Engineer: What is the target?

Analyst: A Paenibacillus protein containing an RNA polymerase sigma-70 region 4 domain, possibly just that domain. The site combines a positively charged helical surface with largely hydrophobic loops. Every structure and outcome here is computed, and none is measured.

Engineer: The target sequence is: MLAEQLELFPRATKEDIEATRQLLDEYVACVNNVKVLEEDGIEKLDPEEKKTYDKSVYKINRLNRAVKLIVNQDIREIIKYRYIEGNGHSLTIQKYAKVMDVSTVNRKINKGIESIADSLIKW

Our 65-residue starting minibinder is: SEEKERRIESLQDQARALHARIQELQQKEMATSSEAEKQSYAQQQDALYDQLEPVVEELQALLAQ

Backbone model:
């Protein structure tokens, strides 16, 4: 019942984890792009804009679902703060290093990325 | 509590089973060249994610206690 009981989806490769990190880094840009295109009117999009919009919506939806699936509350909150709210590395360390070592914050971020990659096997 | 531990194990088993079904549908989606079949597999995956979310939410609540 010990070390492996909280691991739900053990399938991500290192390549999947790195791809997931890149998607998370793009999250805020994807959200901003979707907002701009929706403000202009999605019915007015040319084919290239429609393709970009659909890709961005797809990424956002999958990332949102994977974040909801993070079991550990601390990890889930740190991931939300850093990537979903777009505060970045420095502000995340500044906020959470008050209550835990910086190495612990980084480890929780890495575990969160692993959890998301595990949930989303095969992008 | 023993009852809580049994509930956690049951929820983990449910989550693993739902995820395995999602994986299976994802493999089928990747294997077909039919756009209609791809859309159907994707819709089935979405429905299973909808079932998975409340299972994980209850697990999160139990582990936060």
């Amino acid at each position: 019942m010990l070390a492996e009981q909280l691991e739900l989806f053990p399938r991500a490769t290192k390549e999947d984890i790195e791809a997931t990190r890149q998607l998370l880094d793009e999250y805020v840009a994807c959200v901003n792009n979707v907002k701009v295109l929706e403000e202009d009117g999605i019915e007015k999009l040319d084919p290239e804009e429609k393709k970009t919009y659909d890709k961005s919506v797809y990424k956002i939806n999958r990332l949102n679902r994977a974040v909801k699936l993070i079991v550990n509350q601390d990890i889930r909150e740190i991931i939300k703060y850093r990537y979903i709210e777009g505060n970045g590395h420095s502000l995340t360390i500044q906020k959470y290093a008050k209550v835990m070592d910086v190495s612990t914050v980084n480890r929780k971020i890495n575990k969160g990325i692993e959890s998301i990659a595990d949930s989303l096997i095969k992008w | 509590s023993e009852e809580k531990e049994r509930r956690i194990e049951s929820l983990q088993d449910q989550a693993r089973a739902l995820h395995a079904r999602i994986q299976e549908l994802q493999q089928k989606e990747m294997a077909t060249s039919s756009e209609a079949e791809k859309q159907s597999y994707a819709q089935q995956q979405d429905a299973l994610y909808d079932q998975l979310e409340p299972v994980v939410e209850e697990l999160q609540a139990l582990l936060a206690q």

How do they meet?

Analyst: The binder's first helix lies against target Leu8, Phe9 and Ile121, and its second crosses target Arg65, Leu69 and Val71. Each round is compared with the working design, the best so far. Changes always refer to the binder.

Engineer: What does Q60E, in the second helix, do to predicted affinity?

Analyst: It falls sharply. Gln60 hydrogen-bonds to the backbone of target Lys68 and Ile70 and touches Val71 and Arg76. With glutamate, no reliable binding mode emerges, perhaps because it cannot donate hydrogen bonds to backbone carbonyls.

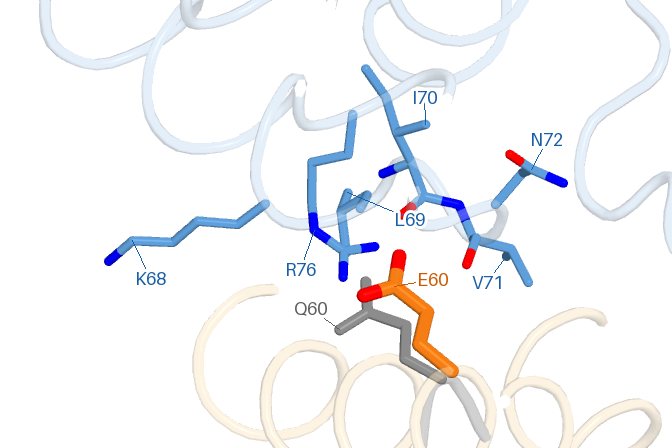
Q60E overlaid on the earlier pose near target Lys68, Ile70 and Arg76, with the old side chain gray, the new orange and target residues blue. Throughout, dashed lines are the polar contacts of just the one model drawn; some don't hold up in repeat predictions, and the text doesn't count them.

Engineer: Is A15M, in the first helix, an improvement?

Analyst: No, it is predicted to be a step backward. Ala15 rests against target Leu8, while methionine leaves the binder's placement uncertain. The larger side chain may crowd that loop.

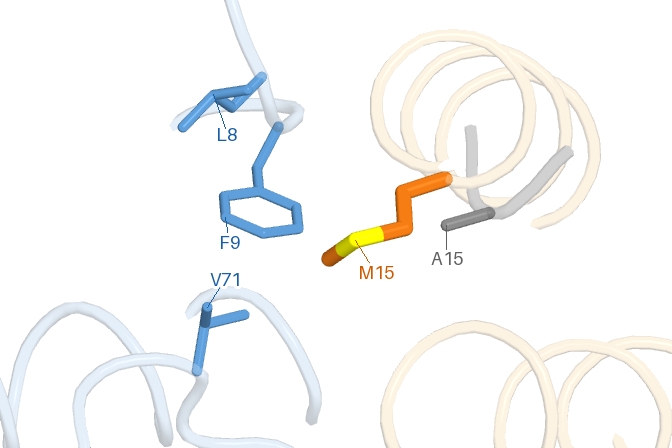
A15M beside target Leu8, Phe9 and Val71.

Engineer: Does Q60H improve affinity?

Analyst: No, predicted affinity drops steeply, with no dependable pose. Histidine can donate hydrogen bonds, but its ring may lack the reach to replace glutamine's links to the target backbone.

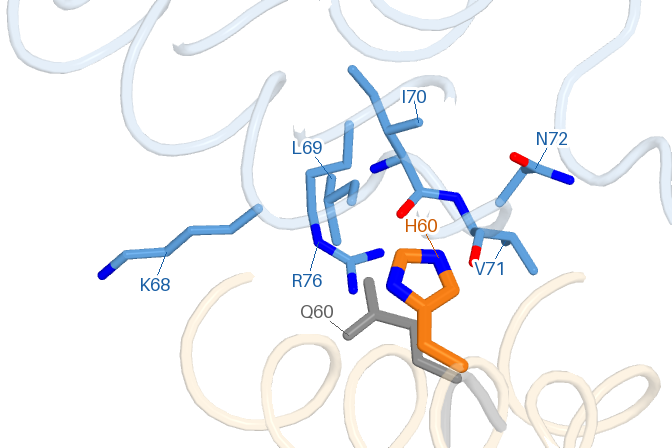
Q60H overlaid on the earlier pose near target Lys68, Ile70 and Val71.

Engineer: How does Q60R affect binding?

Analyst: Predicted affinity rises greatly, making this the working design. Arg60 keeps the backbone bonds to target Lys68 and Ile70, adds Val71's backbone and touches Gln73. Its long, donor-rich side chain apparently outweighs the like charge of nearby target Arg76. Binder Arg16 also gains backbone bonds to target Glu7 and Leu8.

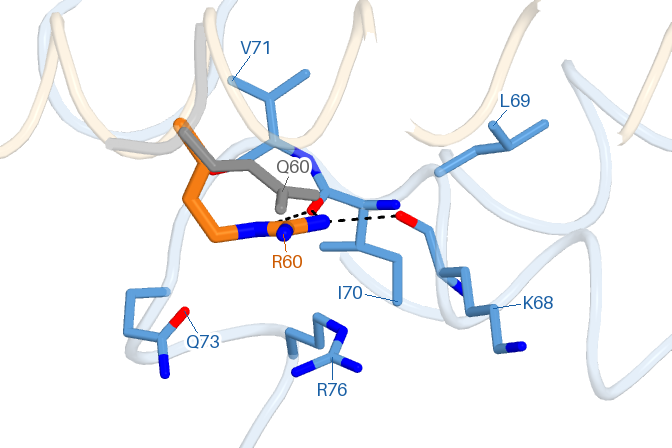
Q60R with target Lys68, Ile70, Val71, Gln73 and Arg76.

Engineer: Does H19V, in the first helix, beat the working design?

Analyst: No, it is a large predicted step backward. His19 touches target Phe9, Ser119 and Ile121 and hydrogen-bonds to Ser119's backbone. Valine retains only Phe9, probably being too short to bridge these parts of the target, and it cannot make that bond.

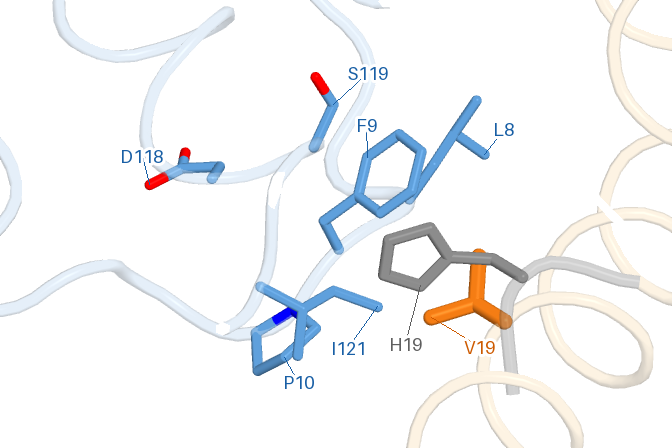
H19V among target Phe9, Ser119 and Ile121.

Engineer: Does R60Y strengthen binding?

Analyst: No, expected affinity drops heavily. Arginine's bonds to the target backbone give way to an unresolved placement. A rigid ring with one hydroxyl seems a poor substitute for a flexible donor.

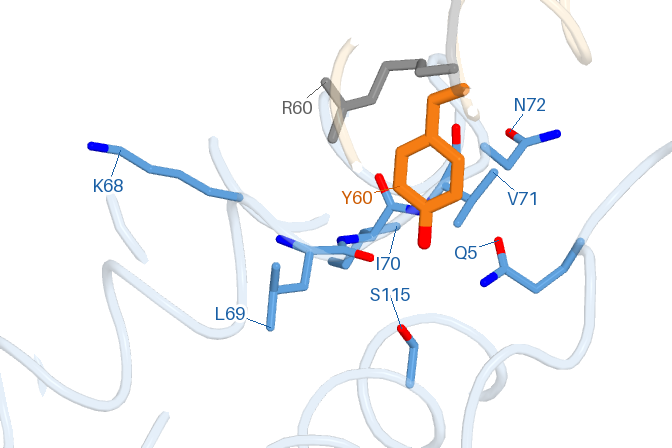
R60Y overlaid on the earlier pose near target Lys68, Ile70 and Val71.

Engineer: What follows from Y49V, in the second helix?

Analyst: Predicted affinity falls sharply. Tyr49 lies against target Arg62 and Arg65, and with valine the complex has no convincing arrangement. Arginines often pair well with aromatic rings, a surface valine lacks.

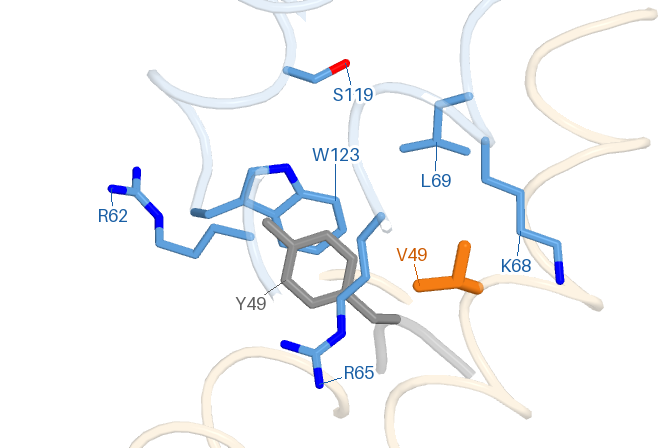
Y49V near target Arg62 and Arg65.

Engineer: Is Q23K, in the first helix, an improvement?

Analyst: Yes, a predicted improvement, and it carries forward. Both side chains touch target Ile121, so that contact alone doesn't explain it. Nearby, binder Ala15 gains contact with target Phe9, and binder His19 switches its backbone bond from target Ser119 to Asp118.

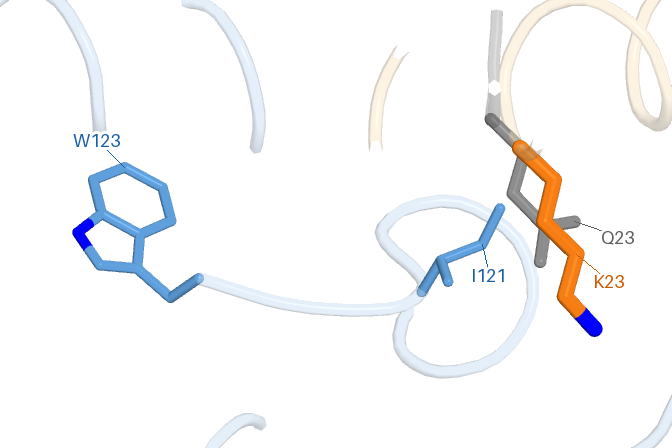
Q23K beside target Ile121 and Trp123.

Engineer: Does P54A improve affinity?

Analyst: Yes, predicted affinity improves, so Ala54 joins Arg60 and Lys23 in the working design. Neither proline nor alanine has a lasting target contact. Proline disrupts helical hydrogen bonding, so alanine may steady the second helix. Binder His19 returns to target Ser119, and binder Gln26 gains a bond to target Tyr58.

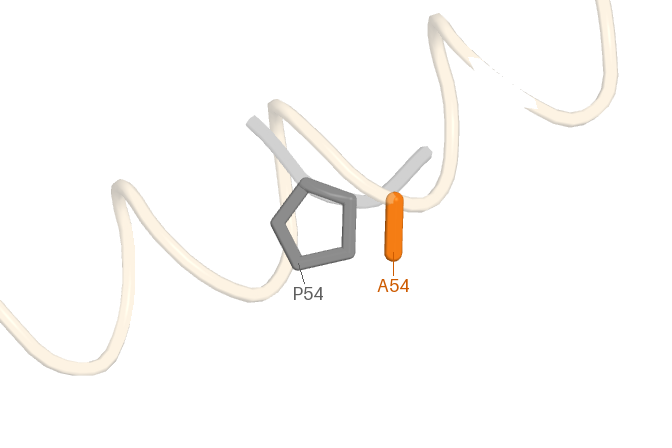
P54A, with no target residue close enough to draw.

Engineer: What is the effect of the neighboring E53A?

Analyst: Predicted affinity falls a long way. Glu53 forms a salt bridge with target Arg65 and lies along Lys68, whereas alanine only grazes Lys68 and Leu69. This basic patch likely needs the charge and reach that alanine removes.

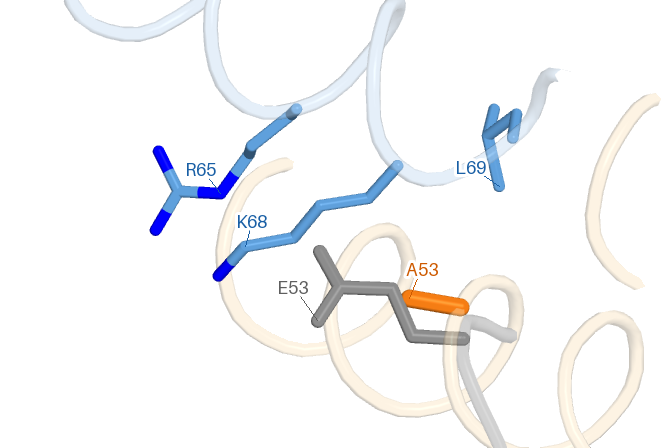
E53A facing target Arg65, Lys68 and Leu69.

Engineer: Is D46E, in the same helix, a step forward?

Analyst: No, it is predicted to be far worse. Asp46 holds target Arg65 through a salt bridge and a bond from its own backbone. Glutamate pairs with both Arg62 and Arg65 but loses the backbone bond, and binder Gln26 loses its bond to Arg62. The extra length may disturb the surrounding network.

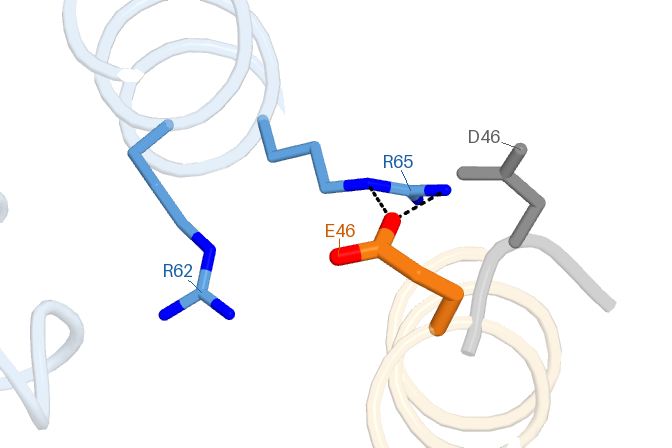
D46E with target Arg62 and Arg65.

Engineer: Does Q26H, in the first helix, improve affinity?

Analyst: No, predicted affinity is steady. Histidine preserves glutamine's hydrogen bonds to target Tyr58, Arg62 and the Lys122 backbone, plus its contact with Ile121. It also reaches Trp123, with no evident benefit, so Gln26 stays.

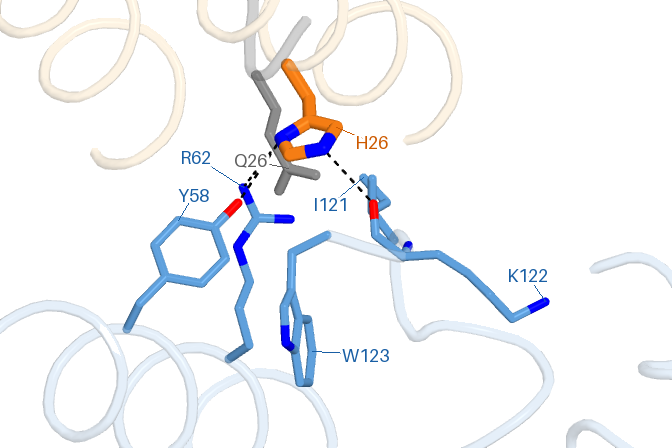
Q26H among target Tyr58, Arg62, Ile121, Lys122 and Trp123.

Engineer: What does Q12K do?

Analyst: Predicted affinity holds about steady. Early in the first helix, Gln12 touches target Leu6, and lysine touches Leu8 as well. Either side chain seems adequate against these leucines, and Gln12 remains.

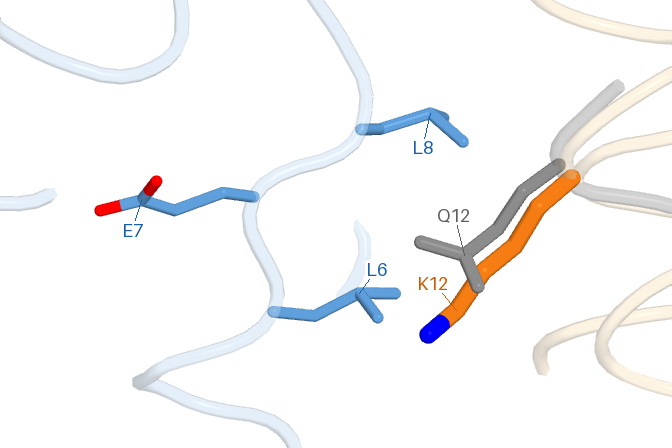
Q12K beside target Leu6, Glu7 and Leu8.

Engineer: Is Y49Q better than the working design?

Analyst: No, it is a major predicted setback. Tyr49 now hydrogen-bonds to target Arg62 besides lying against Arg62 and Arg65. Glutamine keeps only the Arg65 contact, and binder Gln26 loses its bonds to target Tyr58 and Arg62. Polarity apparently cannot replace the ring.

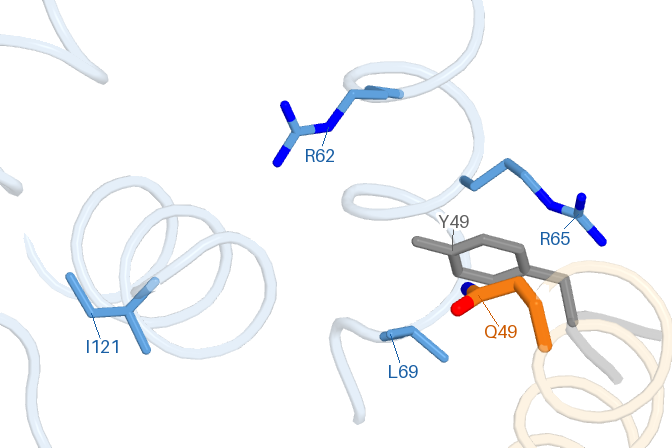
Y49Q near target Arg62, Arg65 and Leu69.

Engineer: Does A36G improve affinity?

Analyst: No, computed affinity is essentially unchanged. Near the start of the second helix, neither residue engages the target. Binder Tyr49 loses its bond to target Arg62 without clear cost. Ala36 stays.

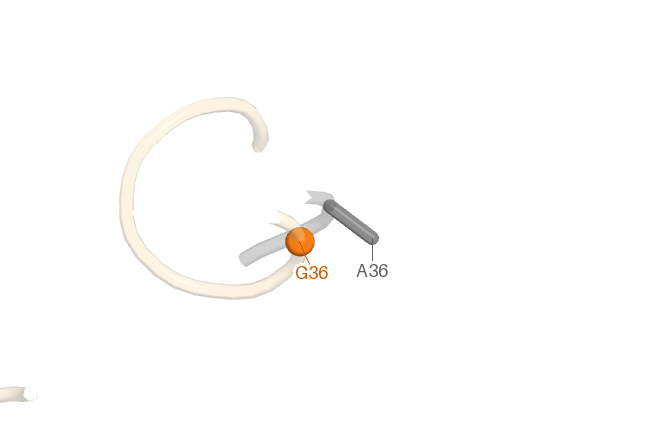
A36G, with no target residue close enough to draw.

Engineer: What about E35P, next door?

Analyst: Predicted affinity holds steady, so it is not adopted. Neither residue makes a persistent target contact. Proline is often tolerated in a helix's first turn, which may explain the contrast with position 54.

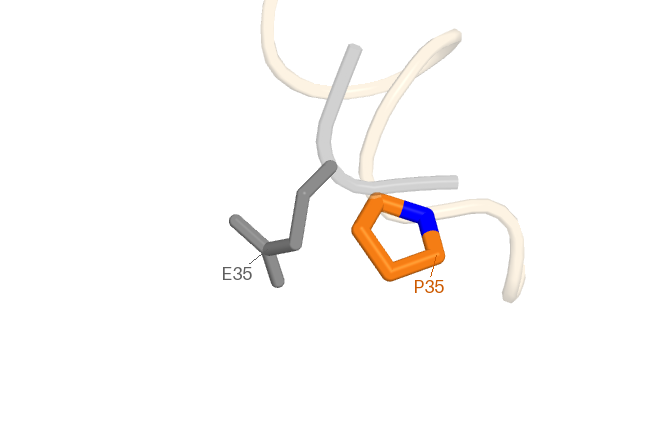
E35P, with no target residue close enough to draw.

Engineer: Is Y49S an improvement?

Analyst: No, it is predicted to be much worse. Serine touches target Arg65 but gives up tyrosine's hold on Arg62, and binder Gln26 and Gln45 lose their Arg62 bonds too. Together with valine and glutamine, this suggests the ring helps position that arginine.

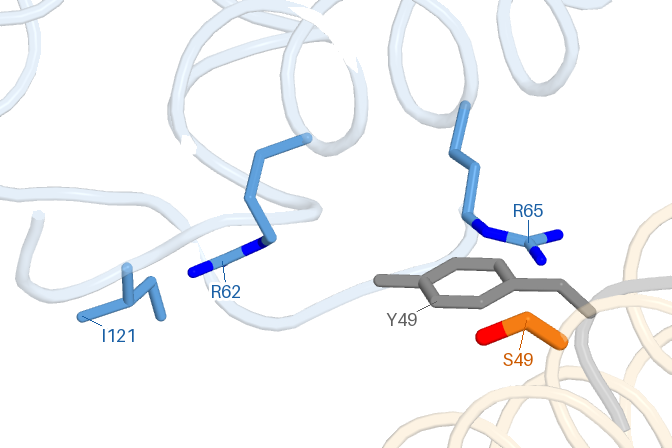
Y49S near target Arg62, Arg65 and Ile121.

Engineer: Does Q45H, in the second helix, improve affinity?

Analyst: No, predicted affinity drops. Gln45 hydrogen-bonds to target Arg62, while histidine makes no sustained contact, and binder Tyr49 also loses its Arg62 bond. Glutamine's flexible amide probably reaches the arginine more easily.

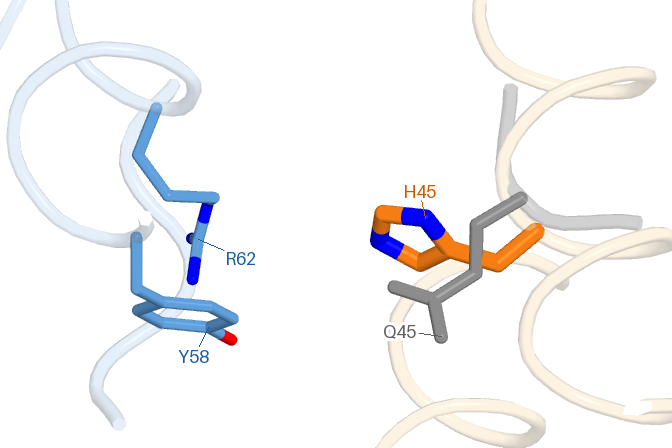
Q45H near target Tyr58 and Arg62.

Engineer: Which design is best overall?

Analyst: The one carrying Q60R, Q23K and P54A, predicted to bind far better than the start, with a confidently modelled interface. Its sequence is: SEEKERRIESLQDQARALHARIKELQQKEMATSSEAEKQSYAQQQDALYDQLEAVVEELRALLAQ

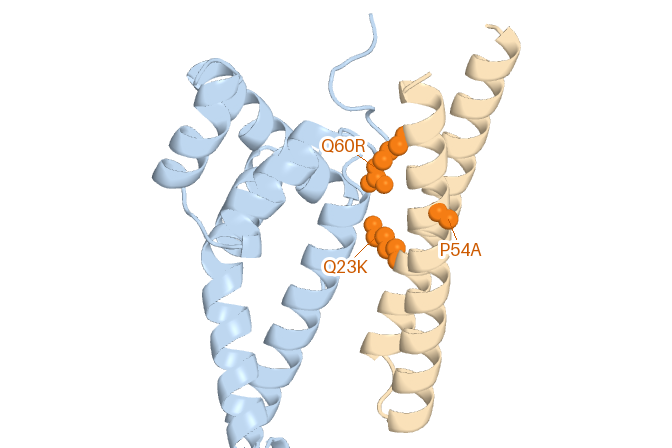
The final complex, target pale blue and binder pale orange, with the Q23K, P54A and Q60R side chains as orange spheres.

Engineer: What does this target want from a binder?

Analyst: The predictions favor a long, flexible hydrogen-bond donor at binder position 60, with arginine best at engaging the backbone of target Lys68, Ile70 and Val71. Around target Arg62 and Arg65, they favor aromatic Tyr49, the amide of Gln45, the short acid Asp46 and charged Glu53. In the first helix, they favor His19 bridging target Phe9 and Ser119, Lys23 against target Ile121, small Ala15, and polar glutamine or histidine at 26.

Binder positions 12, 35 and 36 tolerate the changes tried. The predictions argue against glutamate or the tested rings at 60, extra bulk at 15, a longer acid at 46, smaller replacements at 19, 49 or 53, and proline at 54, midway along the second helix.